# Side-chain replacements in a minibinder against a DUF385 protein

The target is a DUF385 domain-containing protein from a Nitrososphaerota archaeon.

Target sequence: MINPFQFLHINSTGWKSGKQHQIEIWFVQSNERYYIMSELRKQAHWVQNIIHNPRVSFTVNHTTFTGTARIIDQDKEPEVTAGISKLMSTKYGWNEGLIVELKSY

Starting binder: QLSPRLQAKKDEIAERLYDFLKERGIEVEAAPKLDKAHQAEYDAIFAEFRKEVEEEMESLSDDEQDNLRNRLPLLRVQVPVEYAAKKAAAQ

The two are predicted to dock like this:
């Protein structure tokens, strides 16, 4: 049976340790960028890592990219927030959390 | 990888969600479209698994905690389909 869901793997630099940390996470794609979501918002360890060092690498469909992770501020970018939330709701039936944009160089 | 305890709870919840859908004539598929009352009941059943996950978090590393939390939205929609596949294979 074909798995209808894909994972994204993101590597970030631990802000205290300096070591690489990889997480596996569900995602959506829009406008050639990738979006992931943190239910714990800024309390998540991986979000703390990207706040302190936004340079990341991420792997989707066996292709690895380098780029930047950016936290989306829903008050400053309400249209992006609404659009991504709708995509996540449509794909996974879930859309509560802090949105993080991954853009490749 | 889930611990043996969490795997057992996931299997129990998967069966209960599968049964929930079948009893109501709802097709067992990932992310089924449910009315508000059915969605609330579905999510209440899945919340038992989320509770067990939270109880185990304190013994996990930061990466393990992040990864386990990140899997929950996918598991919420996938587990009744996993059970259906296991049931069909056991025929």
């Amino acid at each position: 049976m074909i798995n209808p869901f894909q994972f994204l793997h993101i590597n970030s630099t631990g802000w205290k340790s300096g070591k690489q940390h990889q997480i596996e996470i569900w995602f959506v794609q829009s406008n050639e960028r990738y979006y992931i979501m943190s239910e714990l918002r800024k309390q998540a360890h991986w979000v703390q890592n990207i706040i302190h060092n936004p340079r990341v690498s991420f792997t989707v469909n066996h292709t690895t990219f380098t780029g930047t992770a950016r936290i989306i501020d829903q008050d400053k970018e309400p249209e992006v927030t609404a659009g991504i939330s709708k995509l996540m709701s449509t794909k996974y039936g879930w859309n509560e959390g802090l949105i993080v944009e991954l853009k490749s160089y | 990888q889930l611990s043996p305890r969490l795997q057992a709870k996931k299997d129990e919840i998967a069966e209960r969600l599968y049964d929930f859908l079948k009893e109501r004539g709802i097709e067992v598929e990932a992310a089924p479209k449910l009315d508000k009352a059915h969605q609330a009941e579905y999510d209440a059943i899945f919340a038992e698994f989320r509770k067990e996950v939270e109880e185990e978090m304190e013994s996990l590393s930061d990466d393990e905690q992040d990864n386990l939390r990140n899997r929950l939205p996918l598991l919420r929609v996938q587990v009744p389909v996993e059970y259906a596949a296991k049931k069909a294979a056991a025929q």

All structures and effects on binding here are a prediction model's presumably sensible estimates, not measurements.

## 1. P73L and E82L

These replacements in the binder's third helix are together predicted to strengthen binding. The starting design cannot be placed reliably on the target, but this variant can, with Leu73 against the target's Trp26 and Trp94. Leucine suits aromatic surfaces and is kinder to a helix than proline. Leu82 makes no consistent contact, though neither replacement is tested alone. The variant becomes the incumbent, the best design so far.

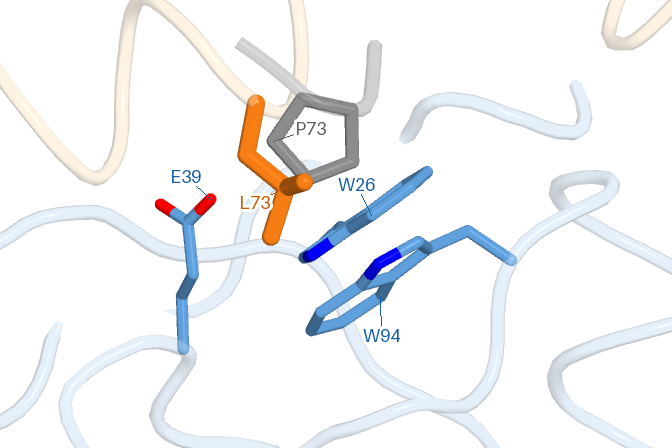
P73L near the target's Trp26, Glu39 and Trp94, with the old side chain gray, the new one orange and target residues blue. Only one of the repeated predictions is pictured each time, with dashes for its possible hydrogen bonds; the text follows the consensus of the predictions, so the two can differ.

## 2. N70F

N70F is computed to be favorable and is carried forward. Asn70 touched only the target's Ile25, whereas Phe70 also reaches Phe7, Glu24 and Trp26, probably burying more nonpolar surface. The binder's Asp66 replaces Asp63 in hydrogen bonding to the target's His21, and Asn67 gains a bond to the backbone of target Gln22. Binder Ala31 loses contact with target Tyr92.

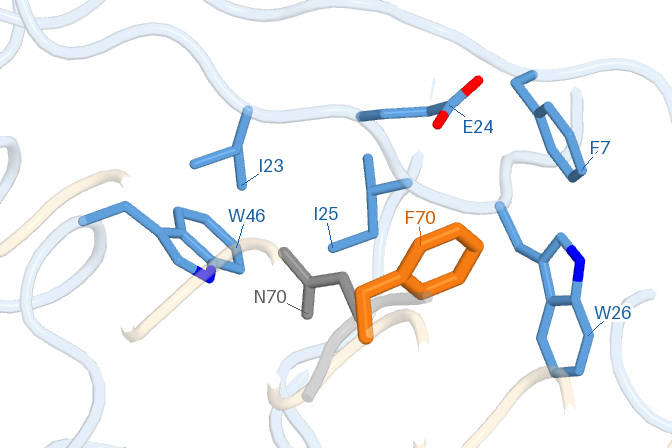
N70F among the target's Phe7, Ile23, Glu24, Ile25, Trp26 and Trp46.

## 3. F70K

Lysine here is predicted to weaken binding greatly, so Phe70 stays. The model no longer settles on a binding arrangement. A flexible, charged chain is presumably a poor substitute for a ring lying against the target's Phe7, Ile25 and Trp26.

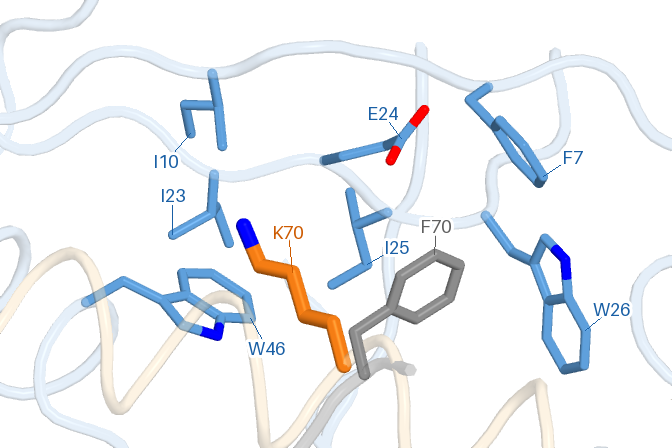
F70K, with the variant overlaid on the earlier pose, near the target's Phe7, Ile25 and Trp26.

## 4. N67A

N67A is computed to be strongly unfavorable. The incumbent's Asn67 hydrogen bonds to the backbone of the target's Gln22 and Glu24 and touches Ile23. Alanine has no amide to grip that strand, which may be why the binder's placement becomes uncertain. Asn67 is retained.

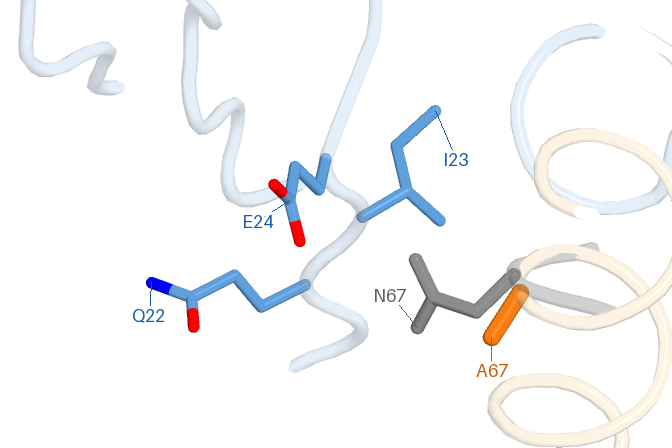
N67A beside the target's Gln22, Ile23 and Glu24.

## 5. F70D

Predicted binding is about the same with F70D, and the incumbent stands. The binder adopts a different pose, however: Asp70 lies against the target's His45 and Trp46 and hydrogen bonds to their backbone. The tie therefore does not show that a carboxylate suits the patch Phe70 occupied.

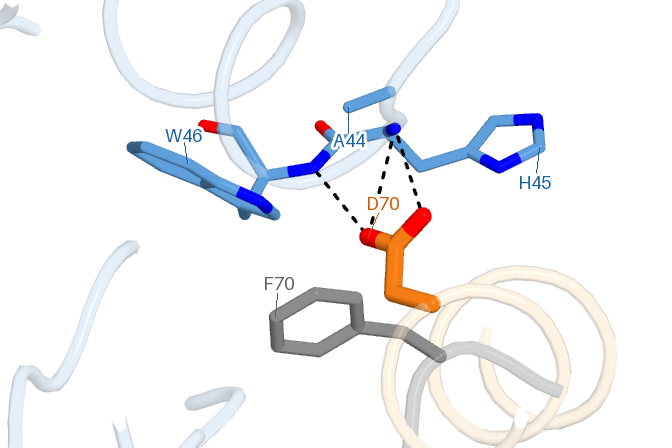
F70D, with the old binder overlaid on the new pose, near the target's Ala44, His45 and Trp46.

## 6. D62Y

D62Y leaves computed binding essentially unchanged and is not adopted. Tyrosine rests against the target's His45 as aspartate did, and the binder's Asp63 regains its hydrogen bond to target His21. The site apparently tolerates a ring without rewarding it.

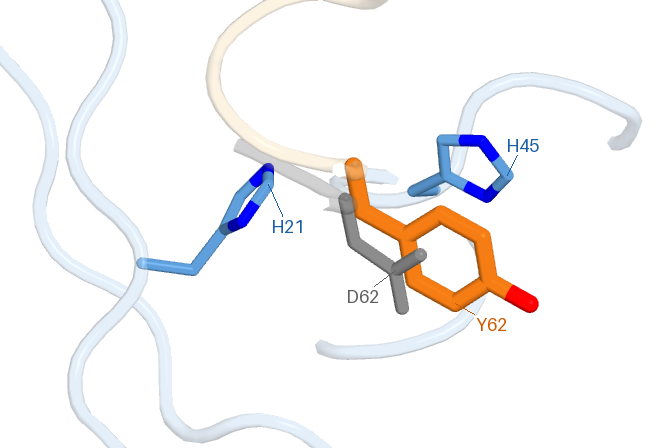
D62Y near the target's His21 and His45.

## 7. F70M and V81I

This pair is predicted to weaken binding and is dropped. The variant has no dependable placement. Methionine is nonpolar but lacks the flat face Phe70 presents to the target's Phe7 and Trp26, while Val81 only grazed the target's Phe5. Losing the ring is the likelier cause, but the effects cannot be separated.

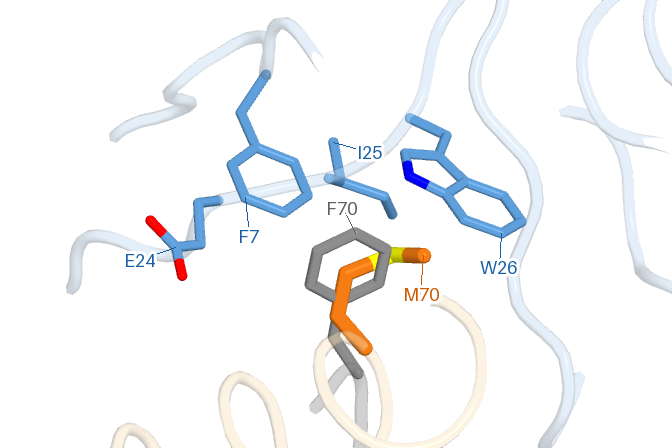
F70M near the target's Phe7, Glu24, Ile25 and Trp26.

## 8. D66H and L73K

Together these are computed to be highly unfavorable, and the incumbent remains. Asp66 hydrogen bonds to the target's His21 and to the backbone of His45 and Trp46, a network histidine is unlikely to reproduce. Lys73 puts a charge where leucine met the target's Trp26, Glu39 and Trp94. Either could account for the loss of a well-defined complex.

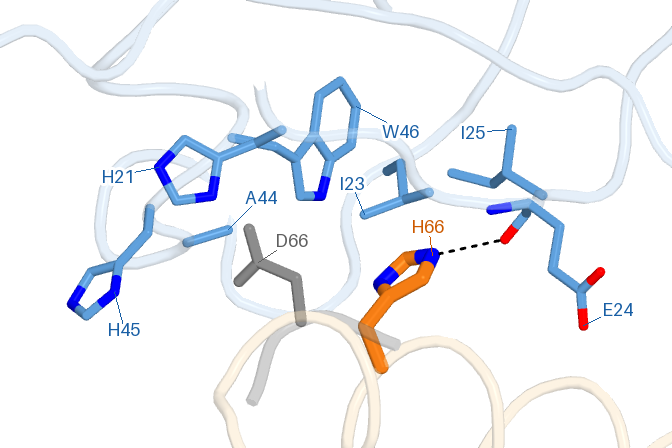
D66H near the target's His21, Ala44, His45 and Trp46.

## 9. F70Y

A large loss of binding is predicted for F70Y, which is discarded. Tyrosine adds only a hydroxyl, yet the binder's position becomes unclear. The space by the target's Phe7, Ile25 and Trp26 may offer that group neither room nor a hydrogen-bond partner.

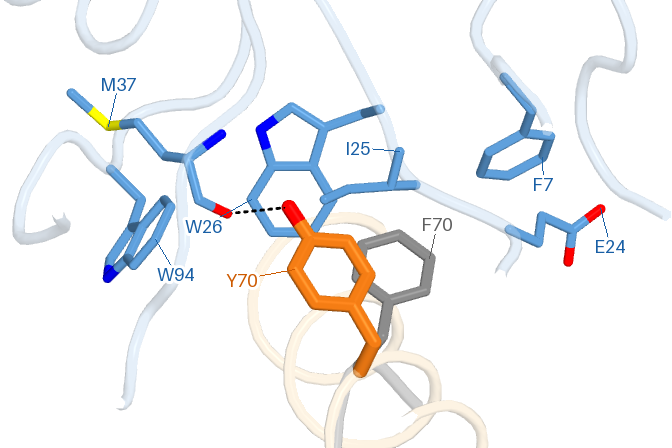
F70Y among the target's Phe7, Glu24, Ile25, Trp26, Met37 and Trp94.

## 10. F70Q

Glutamine is computed to be unfavorable, so Phe70 stays. Like the original asparagine, Gln70 touches only the target's Ile25, giving up Phe7, Glu24 and Trp26. The binder's Asp62 and Asp63 gain hydrogen bonds to target His45 and His21, respectively, and binder Ala31 meets target Tyr92, but these apparently cannot make up for the ring.

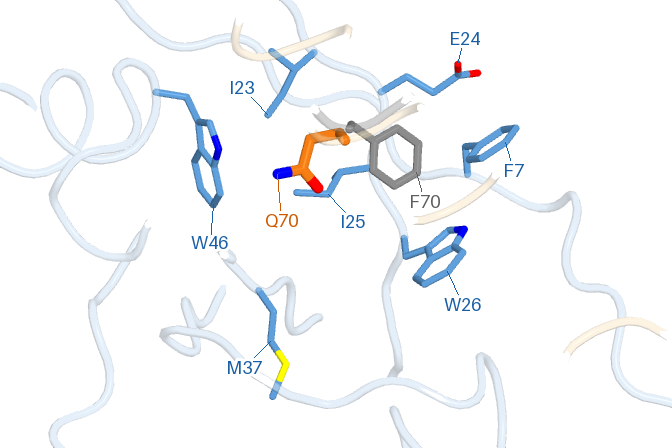
F70Q near the target's Phe7, Ile23, Glu24, Ile25 and Trp26.

## 11. D66E and R69I

These replacements are predicted to weaken binding sharply and are set aside. No reliable complex emerges. Glutamate keeps Asp66's charge, but its extra length could misalign the bonds to the target's His21, His45 and Trp46. Isoleucine is shorter and more branched than Arg69, which touched the target's Leu40. Their separate effects are unknown.

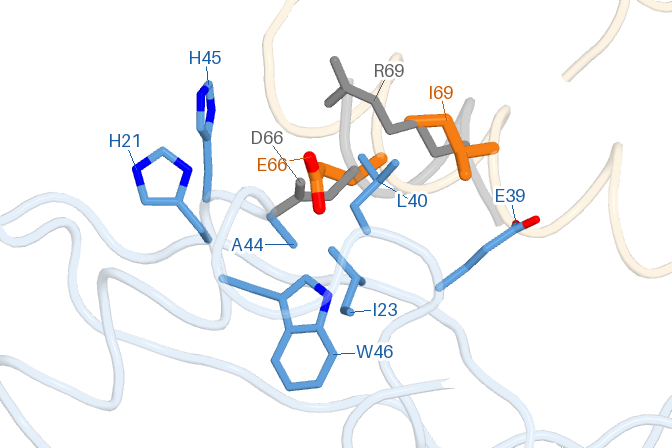
D66E and R69I near the target's His21, Glu39, Leu40, His45 and Trp46.

## 12. L73F and V77A

The combination is computed to be unfavorable and is not kept. Phe73 preserves leucine's contacts with the target's Trp26, Glu39 and Trp94, but Ala77 loses valine's hold on both tryptophans. Binder Val81 newly touches target Ile2. Uncovering the tryptophans plausibly costs binding, although the bulkier Phe73 may contribute.

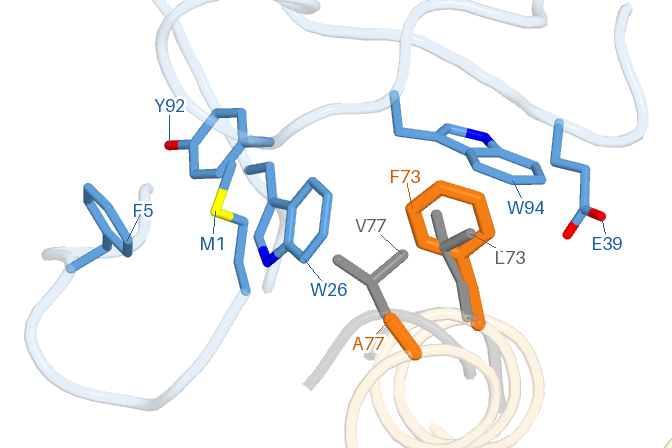
L73F and V77A near the target's Phe5, Trp26, Glu39, Tyr92 and Trp94.

## 13. Q65E and N67Y

Much weaker binding is predicted for this variant, leaving the incumbent in place. Its docking is uncertain. Gln65 hydrogen bonded to the target's His45, and glutamate makes that neutral partner charged. Tyrosine removes the amide with which Asn67 held the target's strand. That loss fits the N67A result, though Q65E may share the blame.

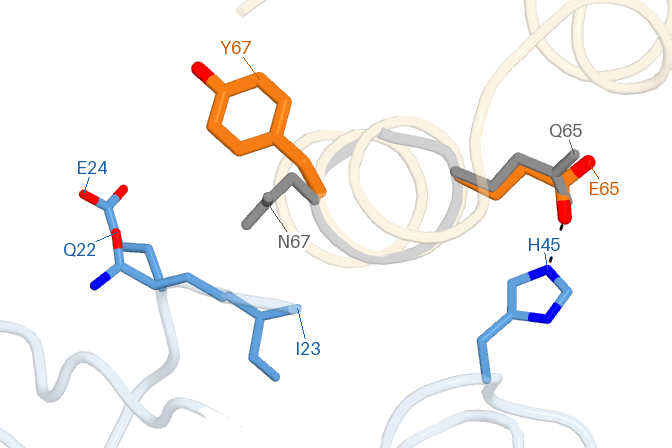
N67Y and Q65E near the target's Gln22, Ile23, Glu24 and His45.

## 14. D62E

D62E is predicted to strengthen binding and gives a new incumbent. Both acids lie against the target's His45, so the contacts do not explain the gain. Glutamate's greater preference for helices is one possibility.

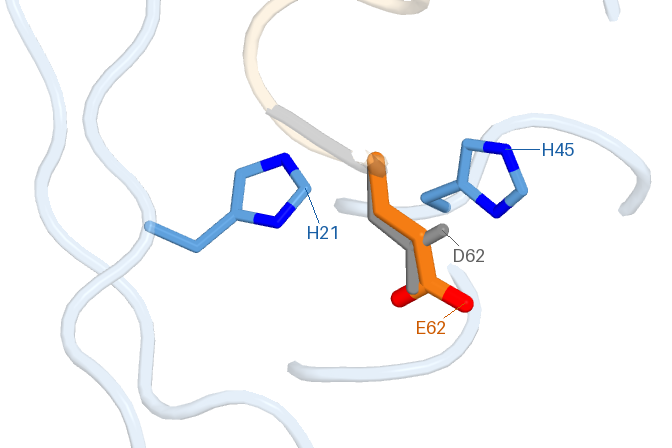
D62E near the target's His21 and His45.

## 15. R69M and L82V

This pairing is computed to be unfavorable, and neither replacement is retained. Met69 touches the target's Leu40 as arginine did, and position 82 still lacks a consistent partner. Binder Arg50 gains a salt bridge to target Glu39, while binder Ala31 leaves target Gly93. These shifts offer no clear explanation.

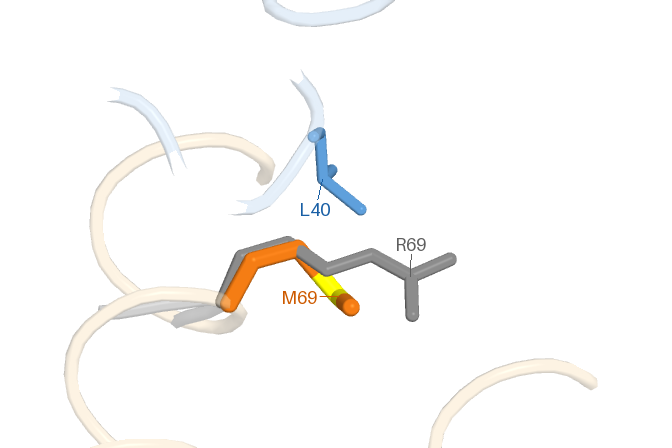
R69M beside the target's Leu40.

## 16. L73Y

Tyrosine at position 73 is predicted to weaken binding severely, so leucine stays. The model can no longer position the binder with confidence. A rigid ring tipped with a hydroxyl may fit poorly where leucine nestles against the target's Trp26, Glu39 and Trp94.

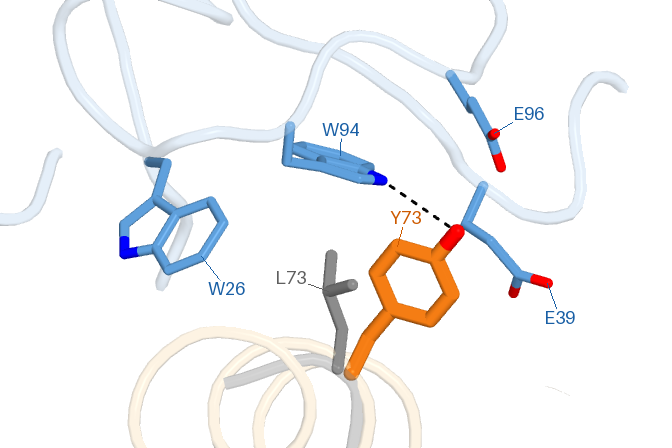
L73Y near the target's Trp26, Glu39, Trp94 and Glu96.

## 17. F20K and L74M

This variant is computed to be strongly favorable and becomes the incumbent. Met74 keeps leucine's contacts with the target's Phe7 and Trp26 and extends to Pro4 and Phe5, as suits a longer, flexible nonpolar chain. Position 20, in the binder's first helix, has no lasting target contact before or after.

Elsewhere, the binder's Lys10 and Arg50 form salt bridges with target Glu24 and Glu39, respectively, and binder Gln78 meets target Ile2. The binder's Ala31 and Arg69 lose their contacts with target Gly93 and Leu40. Met74 offers the most direct explanation, but Lys20 could act indirectly, so the credit belongs to the pair.

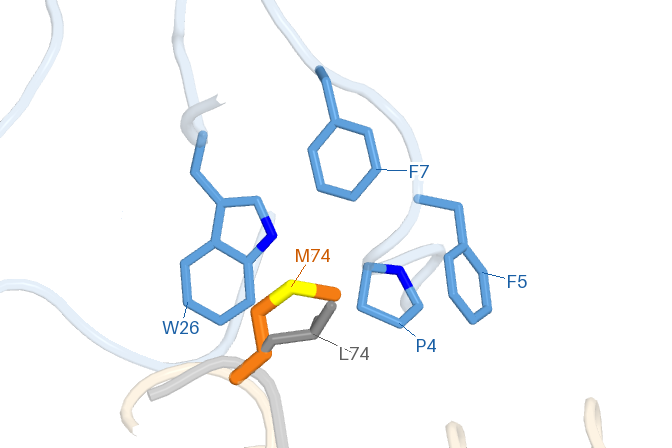
L74M near the target's Pro4, Phe5, Phe7 and Trp26.

## 18. F70I

F70I is predicted to weaken binding substantially, and Phe70 is kept. Ile70 touches the target's Ile23 and Ile25 but misses Phe7, Glu24 and Trp26. Binder Met74 shifts from target Pro4 to Ile25, while the binder's Leu73 and Gln78 lose target Trp26 and Ile2, respectively. Shape seems to matter here beyond hydrophobicity.

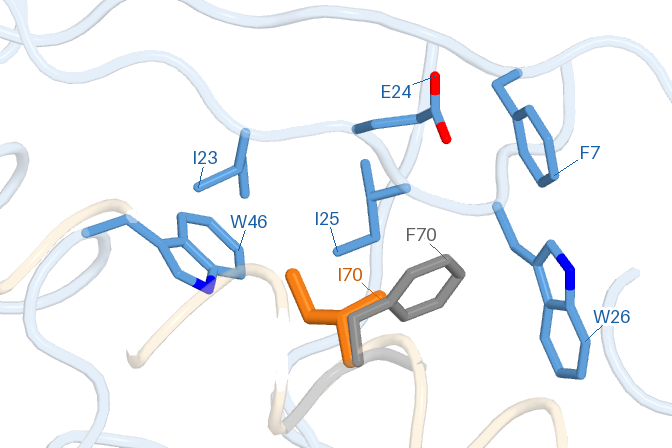
F70I among the target's Phe7, Ile23, Glu24, Ile25, Trp26 and Trp46.

## 19. E62D and R69H

Computed binding hardly changes with this pair, so the incumbent holds. Asp62 keeps the contact with the target's His45. His69 rests on the target's Leu40, whereas arginine only brushed Glu39, Leu40 and His45. Histidine might offset the reversal of D62E, or both effects may be small in this background.

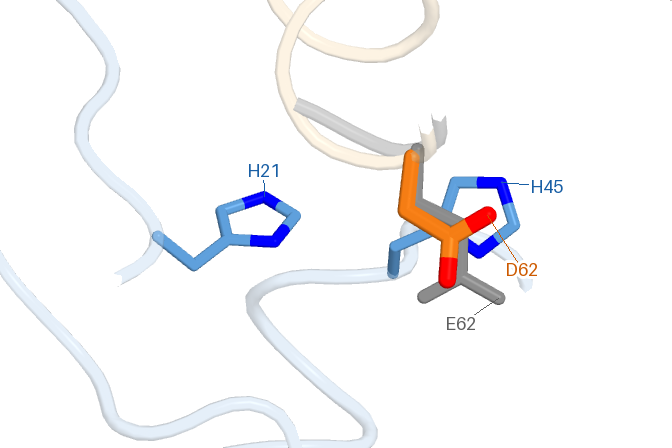
E62D near the target's His21 and His45.

## What this target wants from a binder

The best design is variant 17, carrying F20K, D62E, N70F, P73L, L74M and E82L. It has a confidently modelled interface and is predicted to bind far more strongly than the start.

Final binder: QLSPRLQAKKDEIAERLYDKLKERGIEVEAAPKLDKAHQAEYDAIFAEFRKEVEEEMESLSEDEQDNLRFRLLMLRVQVPVLYAAKKAAAQ

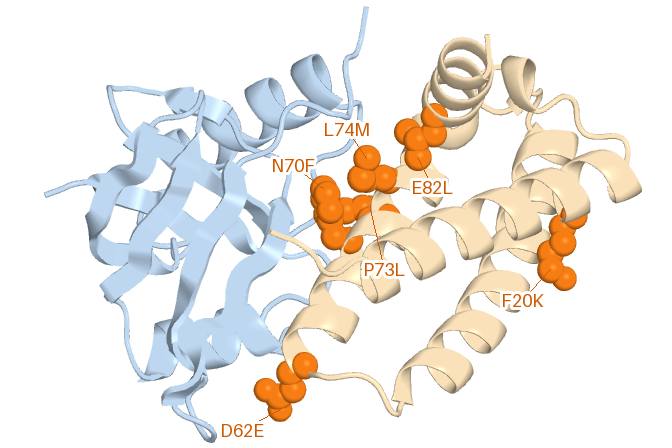
The final complex, with the target pale blue, the binder pale orange and side chains that differ from the start as orange spheres.

The predictions favor a nonpolar face on the binder's third helix, covering the target's Trp26 and its neighbors. Phenylalanine does best at position 70, supported by Leu73 and Val77 against the target's Trp26 and Trp94, and by Met74 reaching Pro4, Phe5 and Phe7. In the final model, the binder's Gln78, Val81, Leu82 and Ala85 extend this cover over the target's N-terminal loop.

The predictions also favor precisely sized polar groups: Asn67 for the backbone of target Gln22 and Glu24, and Asp66 for target His21 and the backbone of His45 and Trp46. The binder's Gln65 and Glu62 flank that His45. Salt bridges join binder Lys10 to target Glu24, and binder Arg50 and Arg76 to target Glu39, although these are not tested directly.

The clearest things to avoid, by these predictions, are removing the amide at binder position 67, placing tyrosine at 70 or 73, and trading Phe70 for lysine, isoleucine or glutamine. Altering Asp66 and shrinking Val77 also look risky, though both appear only in paired replacements.